# Side-chain chemistry at the interface of a minibinder and a DUF4376 protein

A helical surface that mixes hydrophobic and charged side chains poses a double problem: a binder must shield the former from water while accommodating the latter. The target here, a DUF4376 domain-containing protein from Acinetobacter, presented such a surface to a 94-residue minibinder. No binder was made or assayed; all structures and outcomes were computed.

Target sequence: MLIKIEQPPKAEFSQVWCDYKDGVRLLIASSNKPSFNRALELNNMQAEQELQGAKAITDDTAEGSKLAFNRAISHLLLGWTGIDAEPNKPFEYSAKNAEILCTQTQESLEIATFVINKAFELEKDRTTKLAEEVGKSSDSTSNESTE

Starting binder: SEEEREELAEQLRELIENLKDLIQEYAERKLGIDVDFDFDDDDDDDDDEDERKLRKILRKFRRLQRLAKDDDVDPDVIWAMFFQVVFRFQRLER

This is the structural model for those sequences.
């Protein structure tokens, strides 16, 4: 019995520097990043929201769900430049500070929205490239067999 | 402010469109189906498990689209619904 073991390139996720605003740049990962998926699961169950069409319930469930989602989104934020905690004092990157940016500032919803939007764009790019690679391999030819 | 609300609504609309594209690509590539996001189809009697899960996600996504067009809906509610759709889609994709 002959087997062939093939290890495809490990592109676990892609990442790119994005221009946000006001000279700020953000390093953002594609949405397939495993820690983002785990954070979604841990912040779980539609965040206790049970929204069975009841959008008129304005605040408590929606706010908790927003925080849970933005906390998960912070896993896609891998770095930044141009953000200061105080004049001429850079806000240093850390996972905790990424969570603060996505959940605890007046800019947090806009930052989180930008991050997830770019992460989805990167994921579309990543999956498109994977589909092209597979198609090319399948389109090779015909009567070649593995050795 | 009203300007801030309008800007957020536009960002949410773009975000919802990007999620739509991801769902469409997954459906076409992995399941071989062409998704109609504008049509509410309740017939899932003979679908396999993955197609049935996708239909449930699509029903939530269409609800999200309707909420996002309603200027009276709090953006936080739209964001919470968006989270639901993303969570379920990412589980399906795995």
């Amino acid at each position: 019995m002959l087997i062939k073991i093939e290890q495809p390139p490990k592109a676990e996720f892609s990442q790119v520097w994005c221009d946000y605003k006001d000279g700020v740049r953000l390093l953002i990962a594609s949405s397939n990043k495993p820690s983002f998926n785990r954070a979604l699961e841990l912040n779980n169950m539609q965040a206790e929201q049970e929204l069975q069409g009841a959008k008129a319930i304005t605040d408590d469930t929606a706010e908790g769900s927003k925080l849970a989602f933005n906390r998960a989104i912070s896993h896609l934020l891998l770095g930044w430049t141009g953000i200061d905690a105080e004049p001429n004092k850079p806000f240093e990157y850390s996972a905790k500070n990424a969570e603060i940016l996505c959940t605890q500032t007046q800019e947090s919803l806009e930052i989180a929205t930008f991050v997830i939007n770019k992460a989805f764009e990167l994921e579309k790019d990543r999956t498109t490239k994977l589909a092209e690679e597979v198609g090319k391999s399948s389109d090779s030819t015909s009567n070649e067999s593995t050795e | 402010s009203e300007e801030e609300r309008e800007e957020l609504a536009e960002q949410l609309r773009e975000l919802i469109e990007n999620l739509k594209d991801l769902i469409q690509e997954y459906a076409e590539r992995k399941l071989g189906i062409d998704v109609d996001f504008d049509f509410d189809d309740d017939d899932d009697d003979d679908d396999d498990e993955d197609e049935r899960k996708l239909r449930k996600i699509l029903r939530k996504f269409r609800r999200l689209q309707r909420l996002a067009k309603d200027d009276d809906v709090d953006p936080d509610v739209i964001w919470a619904m968006f989270f639901q759709v993303v969570f379920r889609f990412q589980r399906l994709e795995r």

Each trial was compared with the parent sequence, meaning the best design up to that point. Only improvements were carried forward.

## Around target Phe120 and Glu123

Trial 1 introduced p.Glu93Lys at the end of binder helix 3, where the glutamate lay near target Glu123. Carrying this edit, the binder was predicted to bind better than the parent sequence, and Lys93 was kept. The lysine formed a salt bridge with target Glu123, probably turning repulsion into attraction. Binder Gln90 also gained a hydrogen bond to target Asn37.

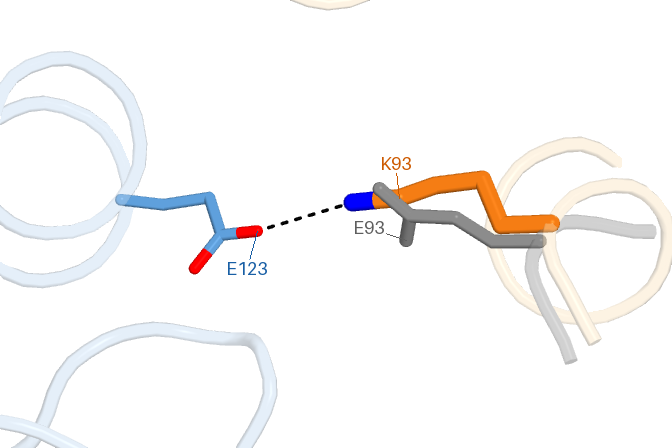
The p.Glu93Lys edit beside target Glu123, with the old side chain gray, the new one orange and the target blue. These views use one predicted model apiece and draw its polar contacts as dashes; the text follows the consensus of the predictions, so the two can differ.

In trial 2, p.Leu15Tyr replaced a helix 1 leucine resting against target Ile116, Asn117 and Phe120. Predicted affinity fell sharply relative to the parent sequence. The tyrosine kept contact with target Ile116 and hydrogen-bonded to the backbone of target Thr113, but the binder shifted, suggesting that the ring was too bulky for the original arrangement.

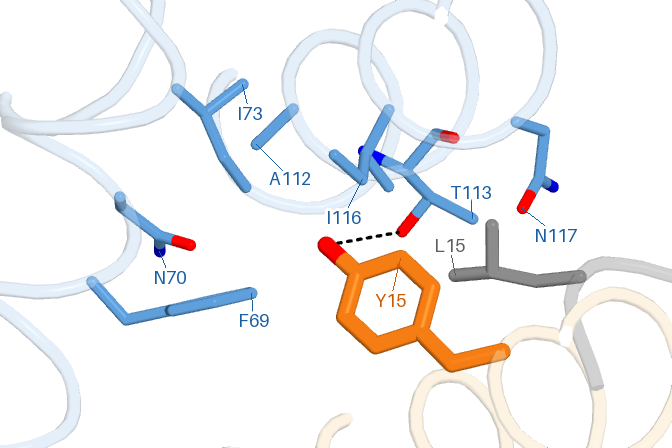
The p.Leu15Tyr edit among target residues including Thr113, Ile116 and Asn117.

Trial 3 made p.Leu22Ile further along helix 1, where leucine touched target Phe120, Glu123 and Lys124. The prediction was for much weaker binding. Isoleucine lost the contact with target Glu123, and binder Glu14 lost its hydrogen bond to target Asn117. The two isomers are similarly hydrophobic, so branching nearer the backbone probably spoiled the fit.

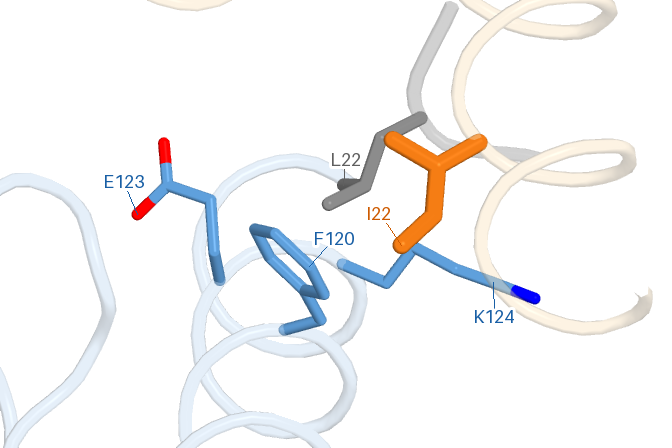
The p.Leu22Ile edit with target Phe120, Glu123 and Lys124.

## Facing target Phe69 and Ile116

Trial 4 placed p.Trp79Glu in helix 3. The tryptophan had contacted target Lys66, Phe69, Ile73, Leu109, Ala112 and Thr113, and hydrogen-bonded to target Asn70. Against the target, the variant was predicted to perform far worse than the parent sequence. It could not be positioned reliably, leaving its contacts unknown, but a short, charged side chain would be a poor substitute for an indole in this largely nonpolar pocket.

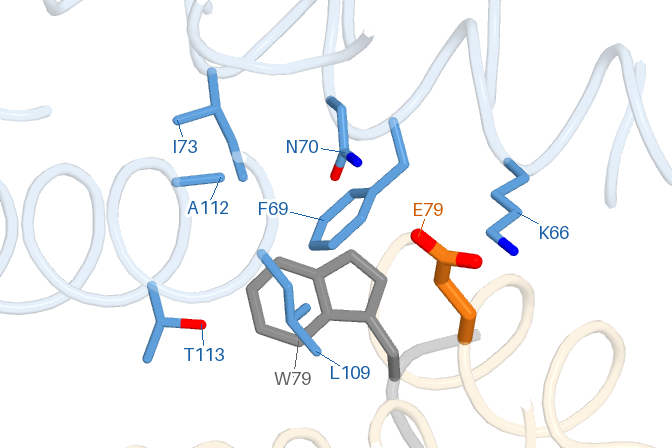
The p.Trp79Glu edit amid target residues including Phe69, Asn70, Ile73 and Leu109.

Trial 5, p.Phe82Trp, enlarged a helix 3 ring that lay against target Phe69 and Phe120. The edit amounted to a large predicted setback. No trustworthy bound structure emerged, so crowding by the larger ring remained a conjecture.

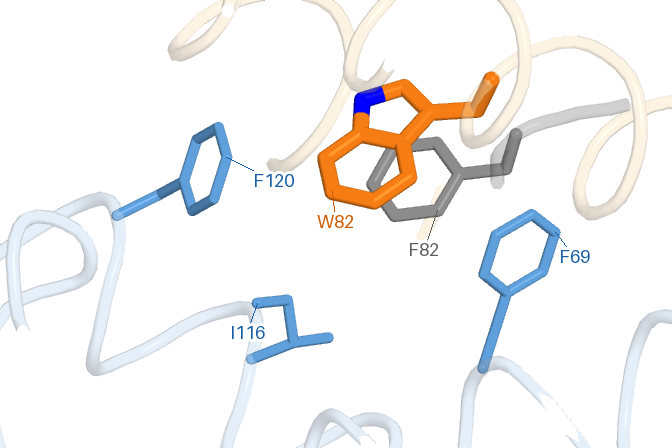
The p.Phe82Trp edit with target Phe69, Ile116 and Phe120.

Trial 6, p.Leu15Ala, shortened the helix 1 leucine touching target Ile116, Asn117 and Phe120. The variant's predicted affinity increased, and Ala15 joined Lys93 in the parent sequence. Alanine touched only target Asn117, while binder Leu8 reached target Glu110 and binder Glu25 hydrogen-bonded to target Thr127. Together with the tyrosine result, this suggested a cramped position where a small, helix-favoring residue let the helix settle.

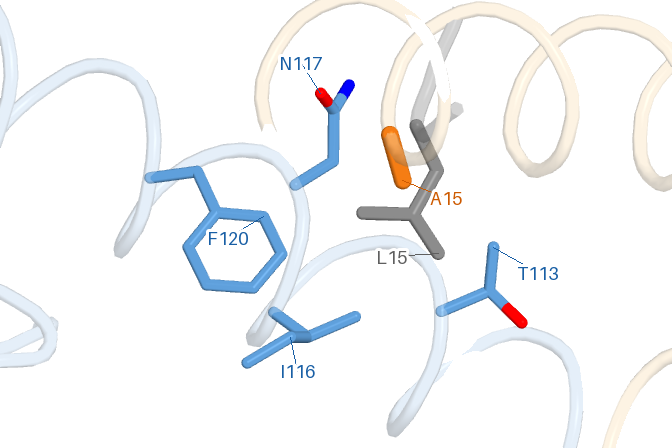
The p.Leu15Ala edit with target Thr113, Ile116, Asn117 and Phe120.

In trial 7, p.Phe82Tyr added a hydroxyl to the binder ring now nestled against target Phe69, Ile116 and Phe120. With this edit, modelled binding was impaired. Tyrosine lost contact with target Phe120, perhaps because the ring moved to accommodate a polar group among nonpolar neighbors.

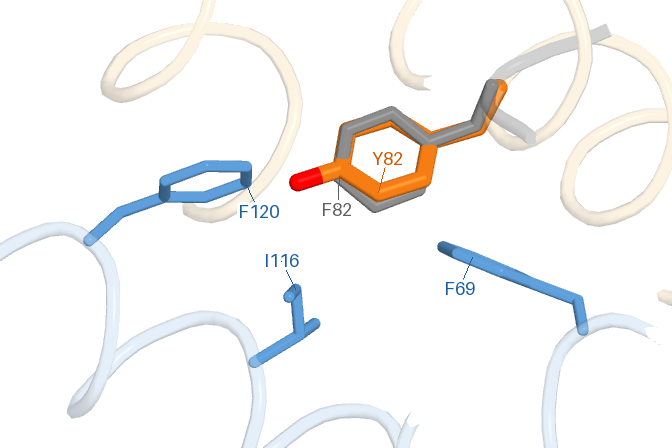
The p.Phe82Tyr edit with target Phe69, Ile116 and Phe120.

Trial 8 applied p.Phe82Trp to that same ring, this time with binder Ala15 present. Computed affinity dropped far below that of the parent sequence. Tryptophan retained the phenylalanine's partners, but helix 1 contacts rearranged, and binder Asn18 lost its hydrogen bond to target Asn117. The extra bulk may have disturbed the adjacent helix.

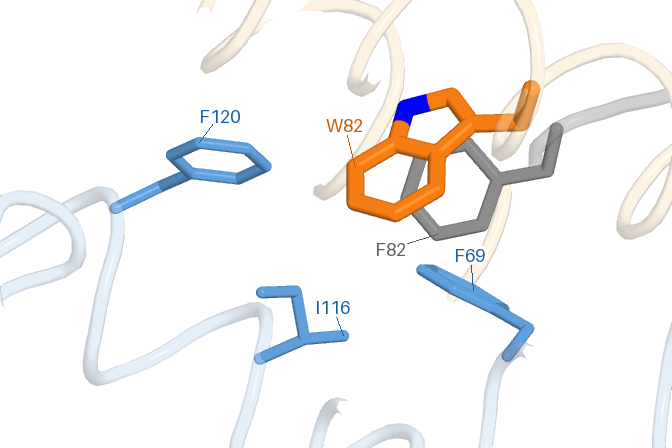
The p.Phe82Trp edit beside target Phe69, Ile116 and Phe120.

## The helix 3 flank, helix 2 and the C terminus

Trial 9 introduced p.Gln84Arg in helix 3, where glutamine hydrogen-bonded to target Asn44. The prediction left binding essentially unchanged. Arginine gave up that bond and only grazed target Leu51, Lys55 and Ile57, suggesting that the bond had contributed little.

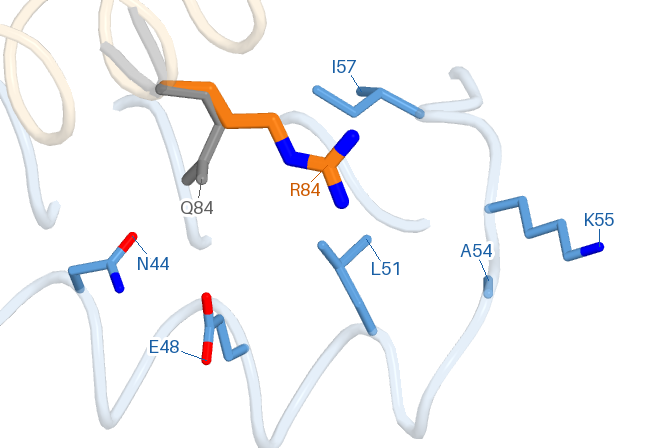
The p.Gln84Arg edit near target residues including Asn44, Leu51, Lys55 and Ile57.

Trial 10, p.Gln65Ala, altered a helix 2 residue with no persistent target contact. The variant was predicted to perform on par with the parent sequence. Alanine likewise found no lasting partner, consistent with a position outside the interface.

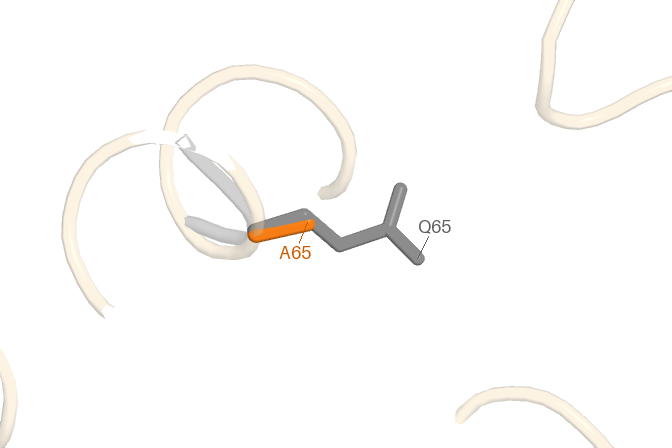
The p.Gln65Ala edit, with no target residue near enough to draw.

In trial 11, p.Ala80Leu extended a helix 3 side chain touching target Ile57. In sum, the computed change was neutral. Leucine met target Ala62 and Ser65 instead, while binder Val77 parted from target Thr58, so gains and losses may have cancelled.

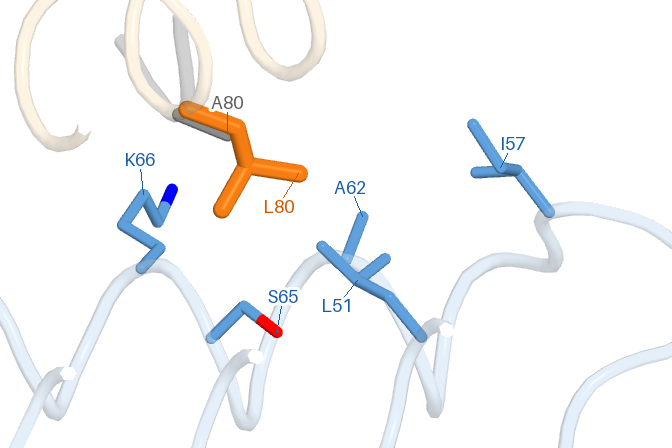
The p.Ala80Leu edit near target residues including Ile57, Ala62 and Ser65.

Trial 12 made p.Arg94Lys at the binder's C terminus, where arginine formed a salt bridge with target Glu41. The variant's predicted affinity was maintained. Lysine lost the bridge and merely brushed target Asn37, implying that this terminal ion pair was dispensable.

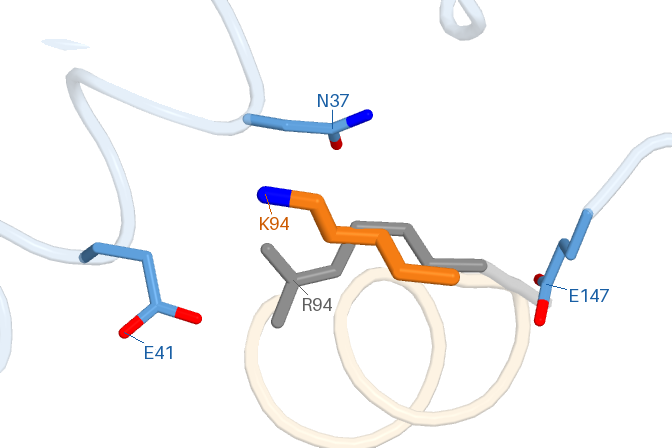
The p.Arg94Lys edit with target Asn37, Glu41 and Glu147.

Trial 13, p.Arg94His, replaced the same partner of target Glu41. Carrying histidine, the binder was expected to bind about as well as the parent sequence. The ring touched and hydrogen-bonded to target Asn37. Since lysine had fared similarly without that bond, the terminus was probably permissive.

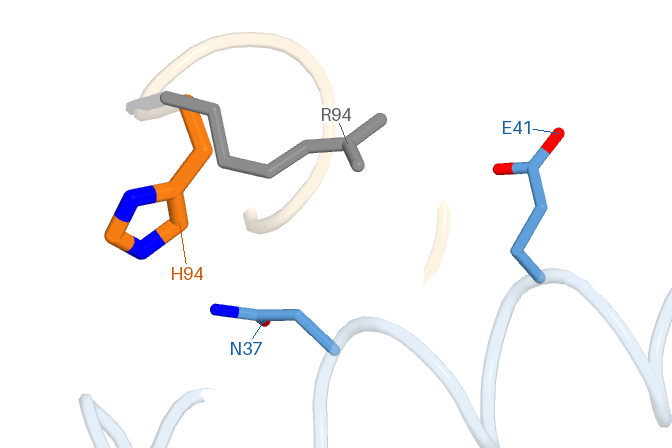
The p.Arg94His edit with target Asn37 and Glu41.

## Aliphatic contacts of helices 1 and 3

Trial 14 introduced p.Leu8Ile early in helix 1, where leucine lay against target Leu109, Glu110 and Thr113. Predicted affinity stayed near that of the parent sequence. Isoleucine kept these partners except target Thr113, suggesting that shape mattered less here than at binder position 22.

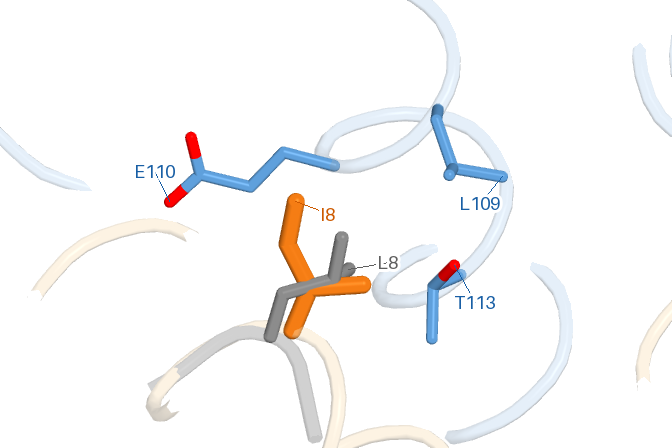
The p.Leu8Ile edit with target Leu109, Glu110 and Thr113.

In trial 15, p.Val86Phe enlarged a helix 3 valine set among target Phe36, Phe69 and Phe120. The calculation indicated weakened binding. Phenylalanine kept those contacts and added target Leu40, but binder Leu8 and Ala15 lost their packing against target Thr113 and Asn117, respectively. The ring may have overfilled the site and unsettled helix 1.

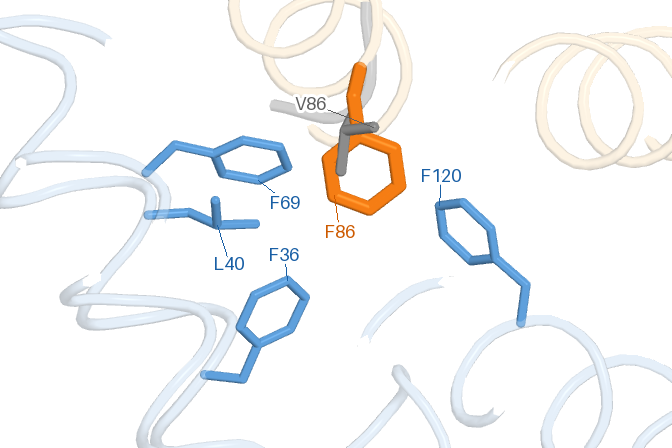
The p.Val86Phe edit with target Phe36, Leu40, Phe69 and Phe120.

Trial 16, p.Leu12Met, changed a helix 1 leucine that scarcely reached target Thr113. Against the target, the variant's predicted performance roughly matched that of the parent sequence. Methionine leaned on target Leu109 while binder Phe82 lost contact with target Ile116, apparently an even exchange.

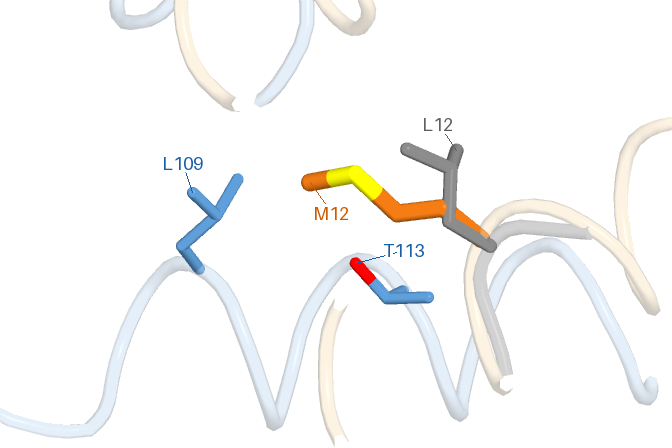
The p.Leu12Met edit with target Leu109 and Thr113.

## The interface as a whole

The best design carried p.Leu15Ala/p.Glu93Lys. It was predicted to bind far better than the starting binder, and its interface was modelled with confidence.

Final binder: SEEEREELAEQLREAIENLKDLIQEYAERKLGIDVDFDFDDDDDDDDDEDERKLRKILRKFRRLQRLAKDDDVDPDVIWAMFFQVVFRFQRLKR

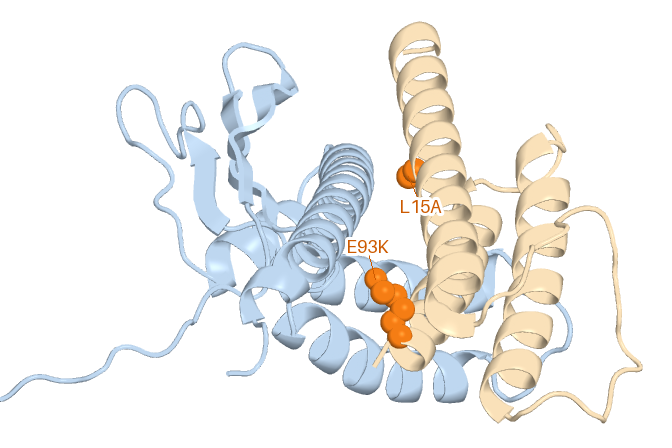
The whole final complex, with the target pale blue, the binder pale orange and the side chains of p.Leu15Ala/p.Glu93Lys as orange spheres.

The predictions favored a closely fitted hydrophobic core over target Phe69 and Phe120, with tryptophan at binder position 79, phenylalanine at 82, valine at 86 and leucine at 22. They also favored a small residue at binder position 15 and a positive charge at 93, opposite target Glu123. Binder Phe83 and Phe87 added packing, and binder Asn18 and Gln90 added hydrogen bonds, although none of these was varied. Binder positions 8, 12, 65, 80, 84 and 94 tolerated the edits tried without clear gain. The binder changes to avoid, by these predictions, were extra bulk at 15, 82 or 86, branching near the backbone at 22, and an acidic side chain at 79 or 93.